A lone tryptophan stands among the small alanines and charged side chains of a largely helical site on RelE, an addiction module toxin from Alphaproteobacteria. The binder facing this site is a nanobody, numbered sequentially along its chain rather than by an antibody scheme.

Target sequence: MPEVVFGPAARVEIAEAAAWYEARRAGLGEAFVAEIDHIVGRMKSNSRQFPVLHRGIRRALLRHFPYGLFFLIHPDVIHVLACFHSSRDPRGWRERG

Starting nanobody: QVQLVESGGGVVQPGRSLRLSCAASGSISSLKILGWYRQAPGKQRELVASIYSGEGSTNYADSVKGRFTISRDNSKNTMYLQMNSLKPEDTAVYYCYAQTELTPSPNGIKIRLYWGQGTQVTVSS

Backbone model:
Amino acid sequence: MPEVVFGPAARVEIAEAAAWYEARRAGLGEAFVAEIDHIVGRMKSNSRQFPVLHRGIRRALLRHFPYGLFFLIHPDVIHVLACFHSSRDPRGWRERG
Amino acid sequence: QVQLVESGGGVVQPGRSLRLSCAASGSISSLKILGWYRQAPGKQRELVASIYSGEGSTNYADSVKGRFTISRDNSKNTMYLQMNSLKPEDTAVYYCYAQTELTPSPNGIKIRLYWGQGTQVTVSS
Repeated sequence: MPEVVFGPAARVEIAEAAAWYEARRAGLGEAFVAEIDHIVGRMKSNSRQFPVLHRGIRRALLRHFPYGLFFLIHPDVIHVLACFHSSRDPRGWRERG
Repeated sequence: QVQLVESGGGVVQPGRSLRLSCAASGSISSLKILGWYRQAPGKQRELVASIYSGEGSTNYADSVKGRFTISRDNSKNTMYLQMNSLKPEDTAVYYCYAQTELTPSPNGIKIRLYWGQGTQVTVSS
């Protein structure tokens, strides 16, 4: 099972989104992170189920939140580069690959 | 478990200053992001300022940049919001919040979020 590692930019993006959702309703930020946790499990099981969008970078969409996780697959590591709102300019994560 | 207690709110005239404090207690060693949100009557809660405990980097809402300053005193486990040049639109309940770092879980990651009870700031002539 590959290790999943979150880059510093992705960590900030997840943390800020979680805080934003929690401010709207108690427990919603925790639900946001729980969905990311579920996706990480799917990445570990079969990372190639997620489509490649740009130069090897794949996107996993959250089911209940308008966000995607963007990641690269390396031999022993899955590197999560970004966690972007669906309406955000994709150039931001494409430059991290 | 983390508890956050705000203080320092009050009623002030436009142009004046206030300093808010947020005292943290409990299992606070895991906290990595601290900050302030506010909620004005009839509006959604919005981020005001945040600070990372490690490097101390800060974020501010555009509406408060240059007027508000967030800081932290680790020896007292207390975070501050210095609010200068206050305006009527700054009137709101201010909430302290704290967030743990992302930590590994069996399937991925987790965080915990904590909120204070809020302190009222009213700016009126």

All structures and binding effects described here are computed, not measured. Each step makes substitutions in the template, the best design so far, and is judged against it.

At the outset, the nanobody's CDR2 and framework lie along the target helix running from Arg11 to Arg24. Its CDR3 touches this helix too, and reaches across to target Phe6 and a second helix bearing Val33 and Asp37.

## Step 1: Position 33 in CDR1

Ile33Leu is predicted to improve binding greatly. The isoleucine only grazes target Ala15, whereas leucine packs against it. Elsewhere, binder Glu101 gains a salt bridge to target Arg11, and binder Arg45 leaves target Ala23. Leucine branches one carbon farther from the backbone, which may place its methyl groups better against the small alanine. The variant becomes the template.

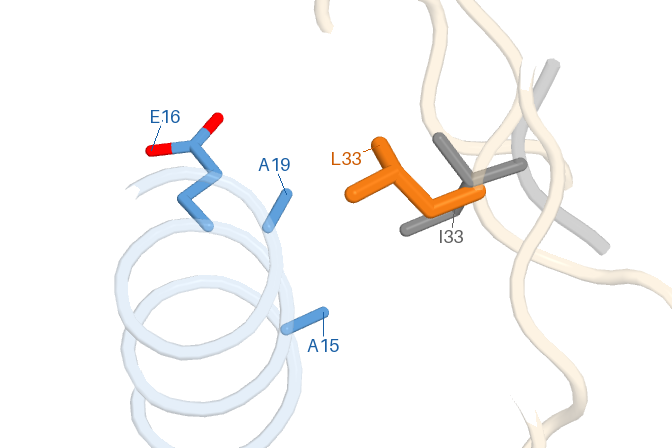
Ile33Leu beside target Ala15, Glu16 and Ala19, with the old side chain gray, the new one orange and target residues blue. Only one of the repeated predictions is pictured each time, with dashes for its possible hydrogen bonds; only those that persist from model to model count as bonds in the text.

## Step 2: Glycine in CDR1

Leu33Gly is expected to hurt considerably. With no side chain, the position loses its hold on target Ala15, and the bridge from binder Glu101 to target Arg11 also disappears. Binder Tyr37 gains a hydrogen bond to the backbone of target Trp20, evidently too little compensation. Leucine stays.

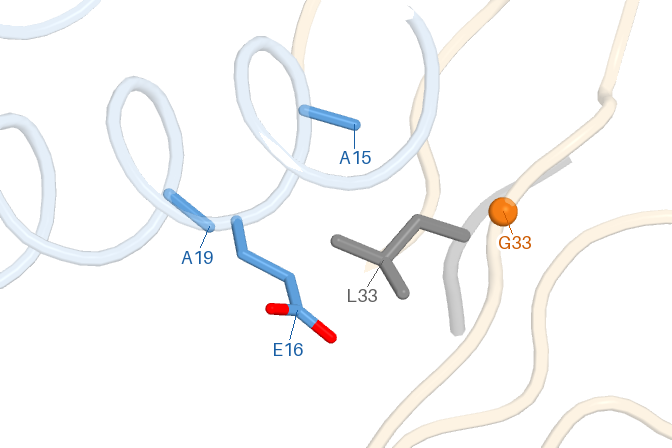
Leu33Gly with target Ala15, Glu16 and Ala19.

## Step 3: Positions 33 and 108

For Leu33Val + Gly108Leu, the predicted effect is strongly negative. The template packs on target Ala15 through Leu33 and hydrogen-bonds to target Asp37 through the Gly108 backbone, but the variant cannot be placed reliably. Valine may be too short, or leucine may disturb the loop; the pair is dropped without separating these possibilities.

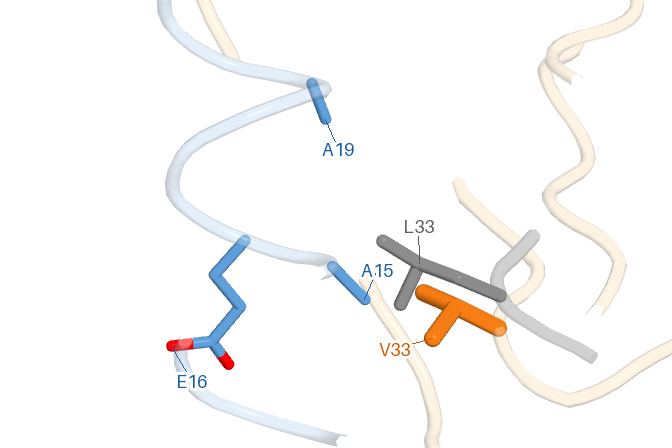
Leu33Val near target Ala15, Glu16 and Ala19.

## Step 4: Positions 52 and 113

Tyr52Leu + Leu113Glu is predicted to be highly deleterious, and yields no dependable structure. In the template, which is retained, Tyr52 covers target Arg11, Val12 and Ala15, while Leu113 lies on target Glu22, Gly29 and Glu30. A carboxylate beside those glutamates would plausibly be repelled, although losing the tyrosine ring could matter as much.

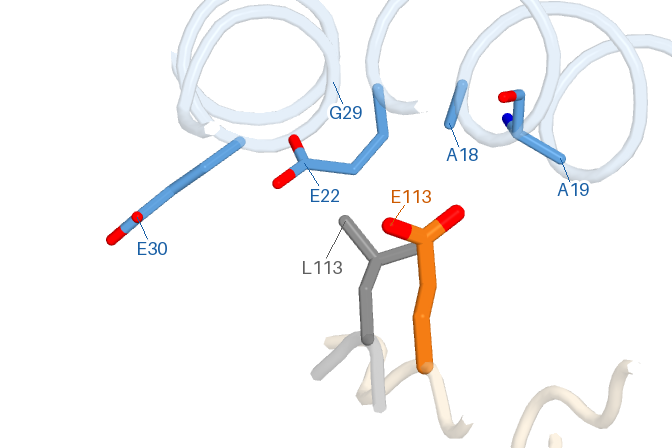
Leu113Glu among target Ala18, Ala19, Glu22, Gly29 and Glu30.

## Step 5: Neighbors in CDR3

Gly108Arg + Ile109Leu is expected to help. Position 108 loses its backbone hydrogen bond to target Asp37, which the arginine only brushes. Leu109 gives up target Val33 but preserves the packing on Phe6, Ile36 and Asp37 and its own backbone bond to Asp37. A positive charge near the aspartate or a better hydrophobic fit might contribute, but the contacts show no clear cause. Both substitutions enter the template.

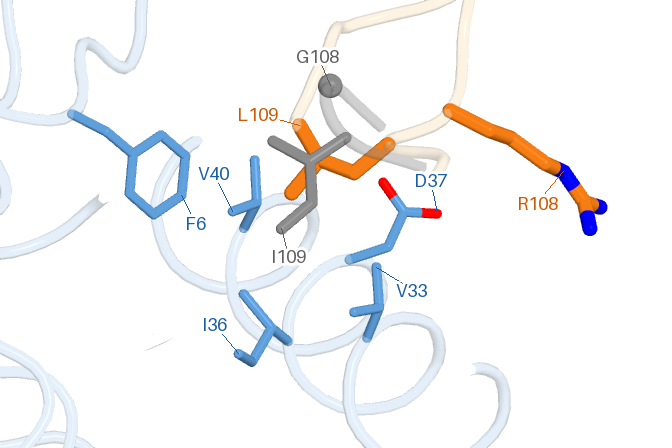
Gly108Arg + Ile109Leu with target Phe6, Val33, Ile36, Asp37 and Val40.

## Step 6: Positions 52 and 97

Tyr52Phe + Tyr97Arg is predicted to impair binding severely, leaving the nanobody's position uncertain. The first substitution removes a hydroxyl from the ring beside target Arg11. The second puts a charge where tyrosine covered target Ala19, whose methyl group offers no polar partner. That seems the harsher change, but neither is isolated, and neither is kept.

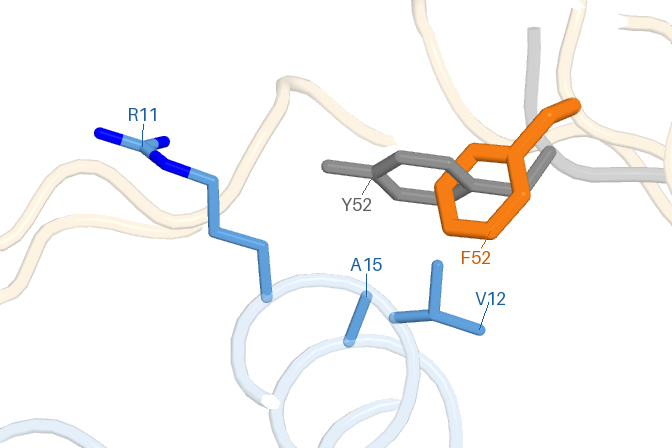
Tyr52Phe, laid onto the template's pose, near target Arg11, Val12 and Ala15.

## Step 7: Arginine and histidine

The predicted effect of Tyr52Arg + Tyr97His is sharply negative. Arg52 trades the packing on target Arg11, Val12 and Ala15 for a salt bridge to Glu16. His97 fails to hold target Ala19, and binder Leu33 also loses its packing. An exposed ion pair apparently cannot repay so much lost nonpolar contact, and both tyrosines remain.

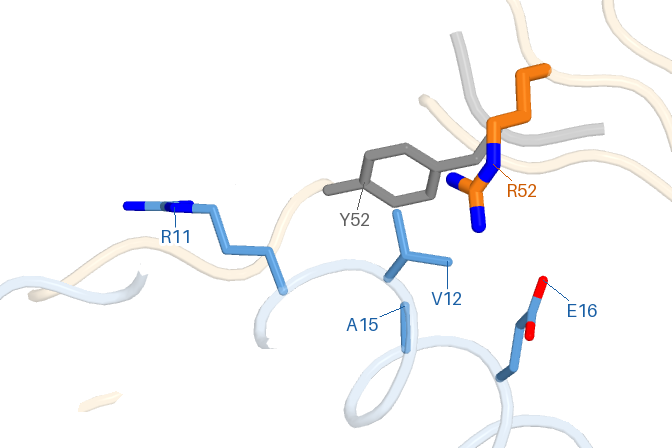
Tyr52Arg with target Arg11, Val12, Ala15 and Glu16.

## Step 8: Positions 33 and 57

Leu33Phe + Ser57Asn is expected to hurt. Phenylalanine keeps leucine's contacts with target Ala15 and Glu16 and extends to Ala19, while asparagine, like serine, hardly reaches target Val12. The broader contact does not explain the decline; the rigid ring may fit less comfortably, or the asparagine may carry a cost. The template stands.

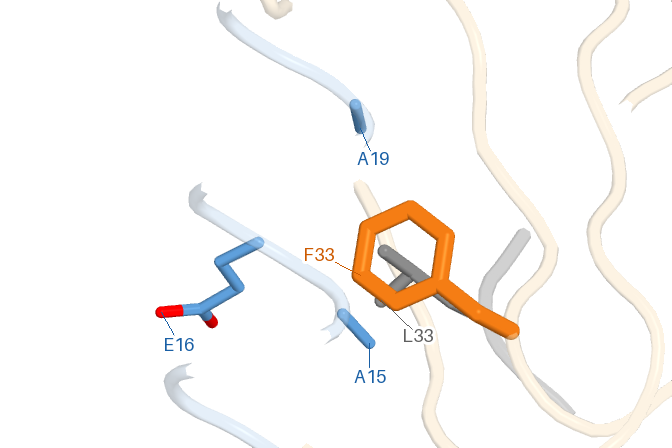
Leu33Phe against target Ala15, Glu16 and Ala19.

## Step 9: Positions 59 and 102

Asn59Tyr + Leu102Ile is predicted to be strongly deleterious, with no trustworthy placement of the binder. Asn59 makes only a glancing contact with target Glu16, whereas Leu102 packs on target Ile14 and hydrogen-bonds to Arg11 through its backbone. Branching nearer that backbone could upset the arrangement, or tyrosine could crowd the helix. Both are discarded.

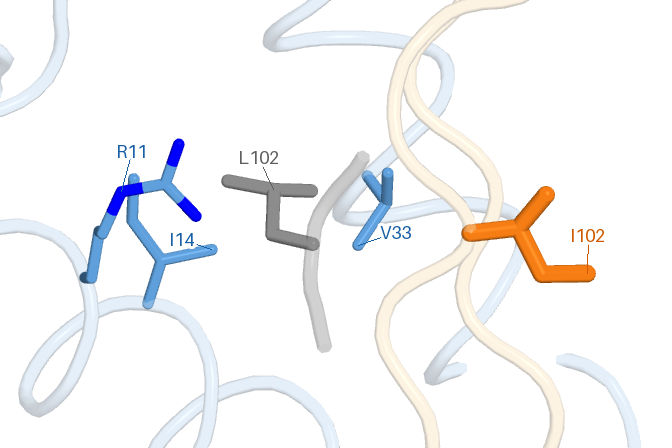
Leu102Ile, superposed on the template's pose, with target Arg11, Ile14 and Val33.

## Step 10: Positions 97 and 102

Tyr97Leu + Leu102Gln is predicted to impair binding. Leu97 still packs on target Ala19, but Gln102 holds neither Ile14 nor Arg11. Binder Leu109 moves from target Ile36 and Asp37 to Ile14, and binder Asn107 bonds to the backbone of target Val4. This suggests that CDR3 rearranges when a polar amide replaces its hydrophobic anchor, though Tyr97Leu may contribute. The template is unchanged.

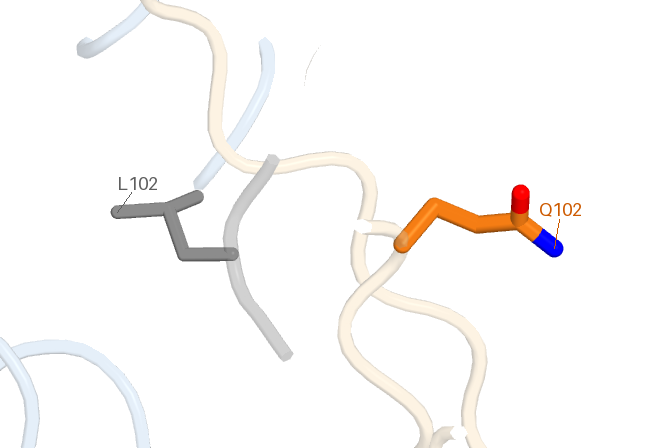
Leu102Gln, with the old binder laid onto the new pose and no target residue near enough to draw.

## Step 11: Positions 33 and 109

Leu33Met + Leu109His is expected to hurt badly, and no convincing complex emerges. The template's Leu33 rests on target Ala15 and Glu16, and its Leu109 on target Phe6, Ile36 and Asp37. Methionine is more flexible than leucine, and histidine brings polar nitrogens to a largely oily patch. Either could be responsible, and both leucines stay.

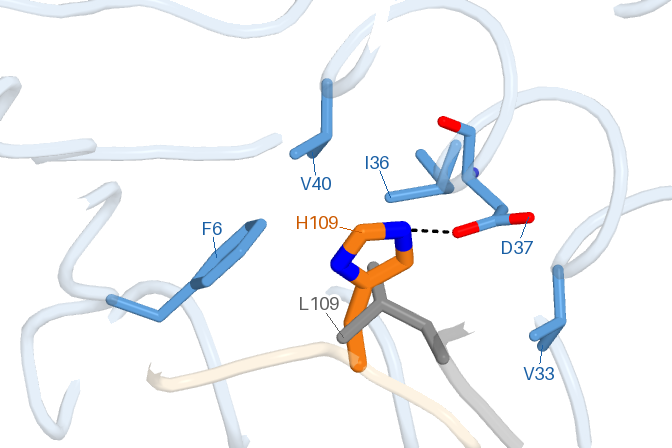
Leu109His with target Phe6, Val33, Ile36, Asp37 and Val40.

## Step 12: Positions 54 and 113

Gly54Glu + Leu113Phe is predicted to be beneficial. Position 54 makes no lasting target contact before or after. Leu113 packs only on target Glu22 in this template, whereas phenylalanine spreads over Ala18, Glu22, Gly29 and Glu30; binder Leu109 also reaches target Val40. Glycine and alanine leave a shallow surface that plausibly suits a flat ring, although the phenylalanine is not tested alone. Both substitutions carry forward.

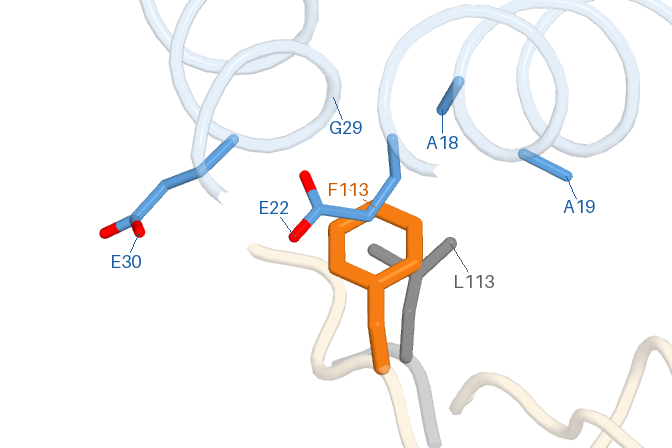
Leu113Phe over target Ala18, Ala19, Glu22, Gly29 and Glu30.

## Step 13: Positions 103 and 112

For Thr103Ala + Arg112Asp, the predicted effect is positive. Neither position touches the target consistently in either design, and binder Leu109 even loses its packing on target Ile36. The contacts thus leave the gain unexplained, though loop conformation or overall charge might be involved. The pair joins the template.

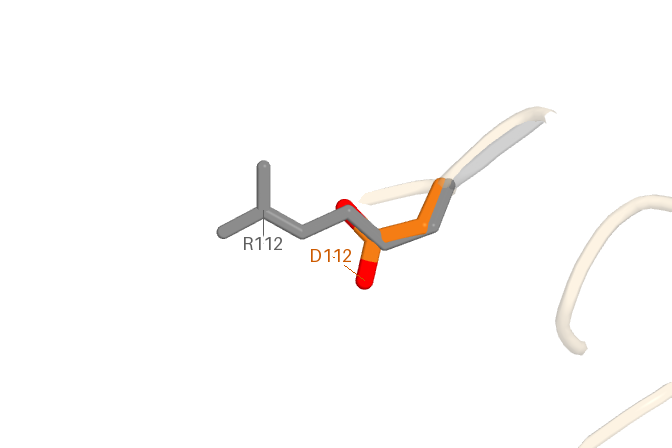
Arg112Asp, with no target residue close enough to be shown.

## Step 14: Two sites in CDR2

Tyr52Phe + Glu55Val is predicted to be deleterious. Phenylalanine retains target Val12 and Ala15 but loses Arg11, while position 55 stays clear of the target. The tyrosine hydroxyl may help seat the ring against the arginine, though an indirect effect of valine is possible. Neither change is adopted.

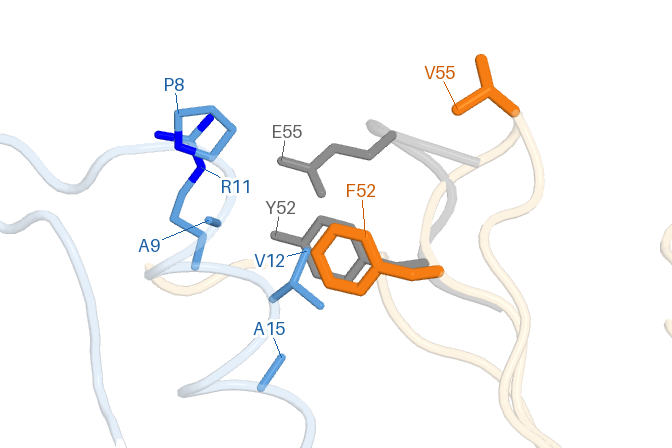
Tyr52Phe + Glu55Val near target Pro8, Ala9, Arg11, Val12 and Ala15.

## Step 15: Positions 33 and 108 again

Leu33Gly + Arg108Ile is predicted to impair binding markedly. Glycine again abandons target Ala15, and binder Tyr52 loses target Arg11. Isoleucine, like arginine, merely skims target Asp37. Since Leu33Gly alone carries a large predicted penalty in step 2, it is the likelier cause. The template is kept.

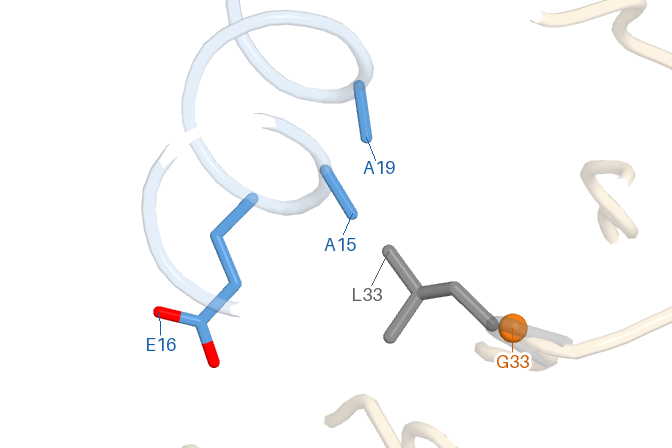
Leu33Gly beside target Ala15, Glu16 and Ala19.

## Step 16: Valine in CDR2

Tyr52Val is expected to hurt. Valine still packs on target Val12 but no longer reaches Arg11 or Ala15. This single substitution suggests that hydrophobic character is not enough here, and that the side chain must also span the neighboring helical turn. Tyrosine remains.

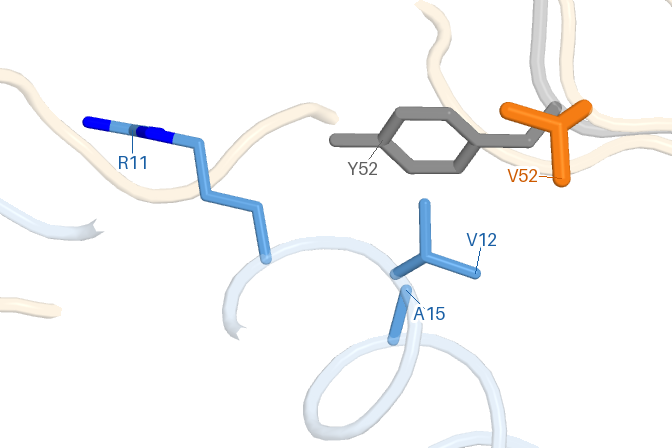
Tyr52Val with target Arg11, Val12 and Ala15.

## Step 17: Positions 33 and 50

Leu33Phe + Ser50Ala has a strongly negative predicted effect. The ring again extends from target Ala15 to Glu16 and Ala19, but binder Tyr52 loses target Arg11, and alanine gives up serine's faint contact with Glu16. Phenylalanine may displace its neighbors, though it is never tried alone and the serine hydroxyl could also matter. The pair is set aside.

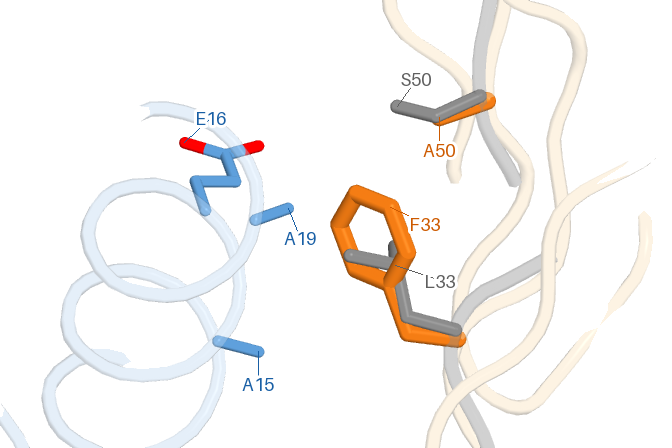
Leu33Phe + Ser50Ala near target Ala15, Glu16 and Ala19.

## Step 18: Position 111 in CDR3

Ile111Ala is predicted to impair binding. Isoleucine packs on target Val33, which alanine scarcely reaches, and binder Leu102 loses its contact with target Phe6. The larger side chain probably both covers the valine and supports the loop's other hydrophobic contacts, and it is retained.

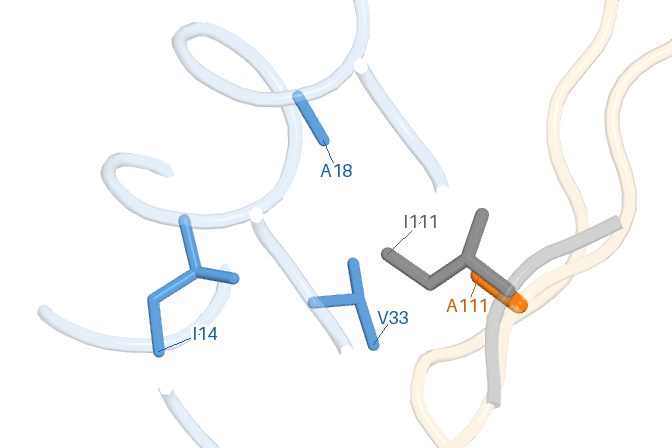
Ile111Ala with target Ile14, Ala18 and Val33.

## Step 19: Positions 52 and 101

Tyr52Trp + Glu101Arg is expected to hurt. Tryptophan keeps target Val12 and Ala15 but exchanges Arg11 for Glu16. At position 101, the salt bridge to target Arg11 gives way to two positive charges in close proximity. Repulsion is a plausible cause, but both substitutions weaken contact with that arginine, and neither is carried forward.

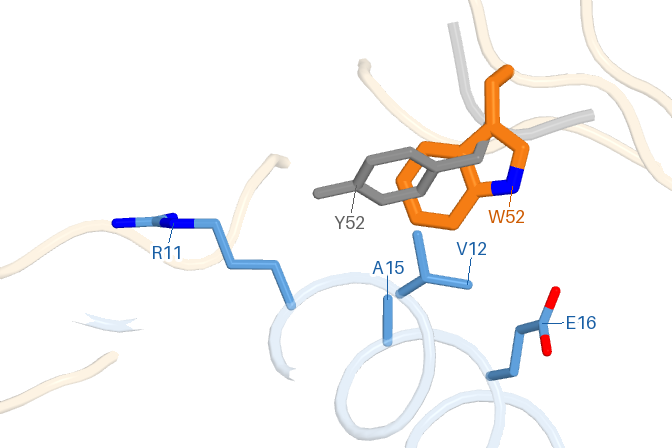
Tyr52Trp with target Arg11, Val12, Ala15 and Glu16.

## What the site asks of a binder

The best design is the template from step 13, carrying Ile33Leu + Gly54Glu + Thr103Ala + Gly108Arg + Ile109Leu + Arg112Asp + Leu113Phe. Its modelled interface is confident, and it is predicted to bind far better than the starting nanobody.

Final nanobody: QVQLVESGGGVVQPGRSLRLSCAASGSISSLKLLGWYRQAPGKQRELVASIYSEEGSTNYADSVKGRFTISRDNSKNTMYLQMNSLKPEDTAVYYCYAQTELAPSPNRLKIDFYWGQGTQVTVSS

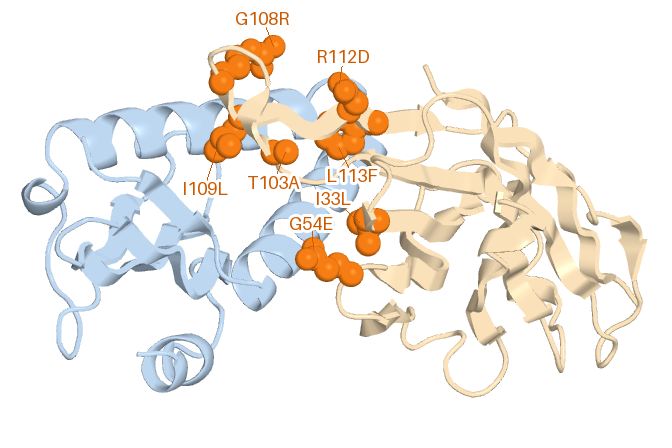
The final complex, with the target pale blue, the binder pale orange and side chains that differ from the start as orange spheres.

Along the first helix, the predictions favor close nonpolar cover of the target's alanines: binder Leu33 on Ala15, Tyr97 on Ala19, and framework Tyr37 and Trp115 around Ala23. Target Arg11 is best served by binder Tyr52, which also spans Val12 and Ala15, together with an acidic partner at 101 and the backbone of Leu102.

In CDR3, they favor hydrophobic side chains of sufficient reach: Leu102 on target Phe6 and Ile14, Leu109 on Phe6 with a backbone bond to Asp37, Ile111 on target Val33, and Phe113 across Ala18, Glu22, Gly29 and Glu30.

The clearest changes to avoid are those that strip side-chain bulk from binder positions 33, 52 or 111. Paired substitutions also argue, less directly, against strongly polar or charged residues at 97, 102, 109 and 113, a positive charge at 101, and a ring at 33. The predictions favor side chains matched to the shape of these helices, and an added contact or salt bridge does not by itself make a better design.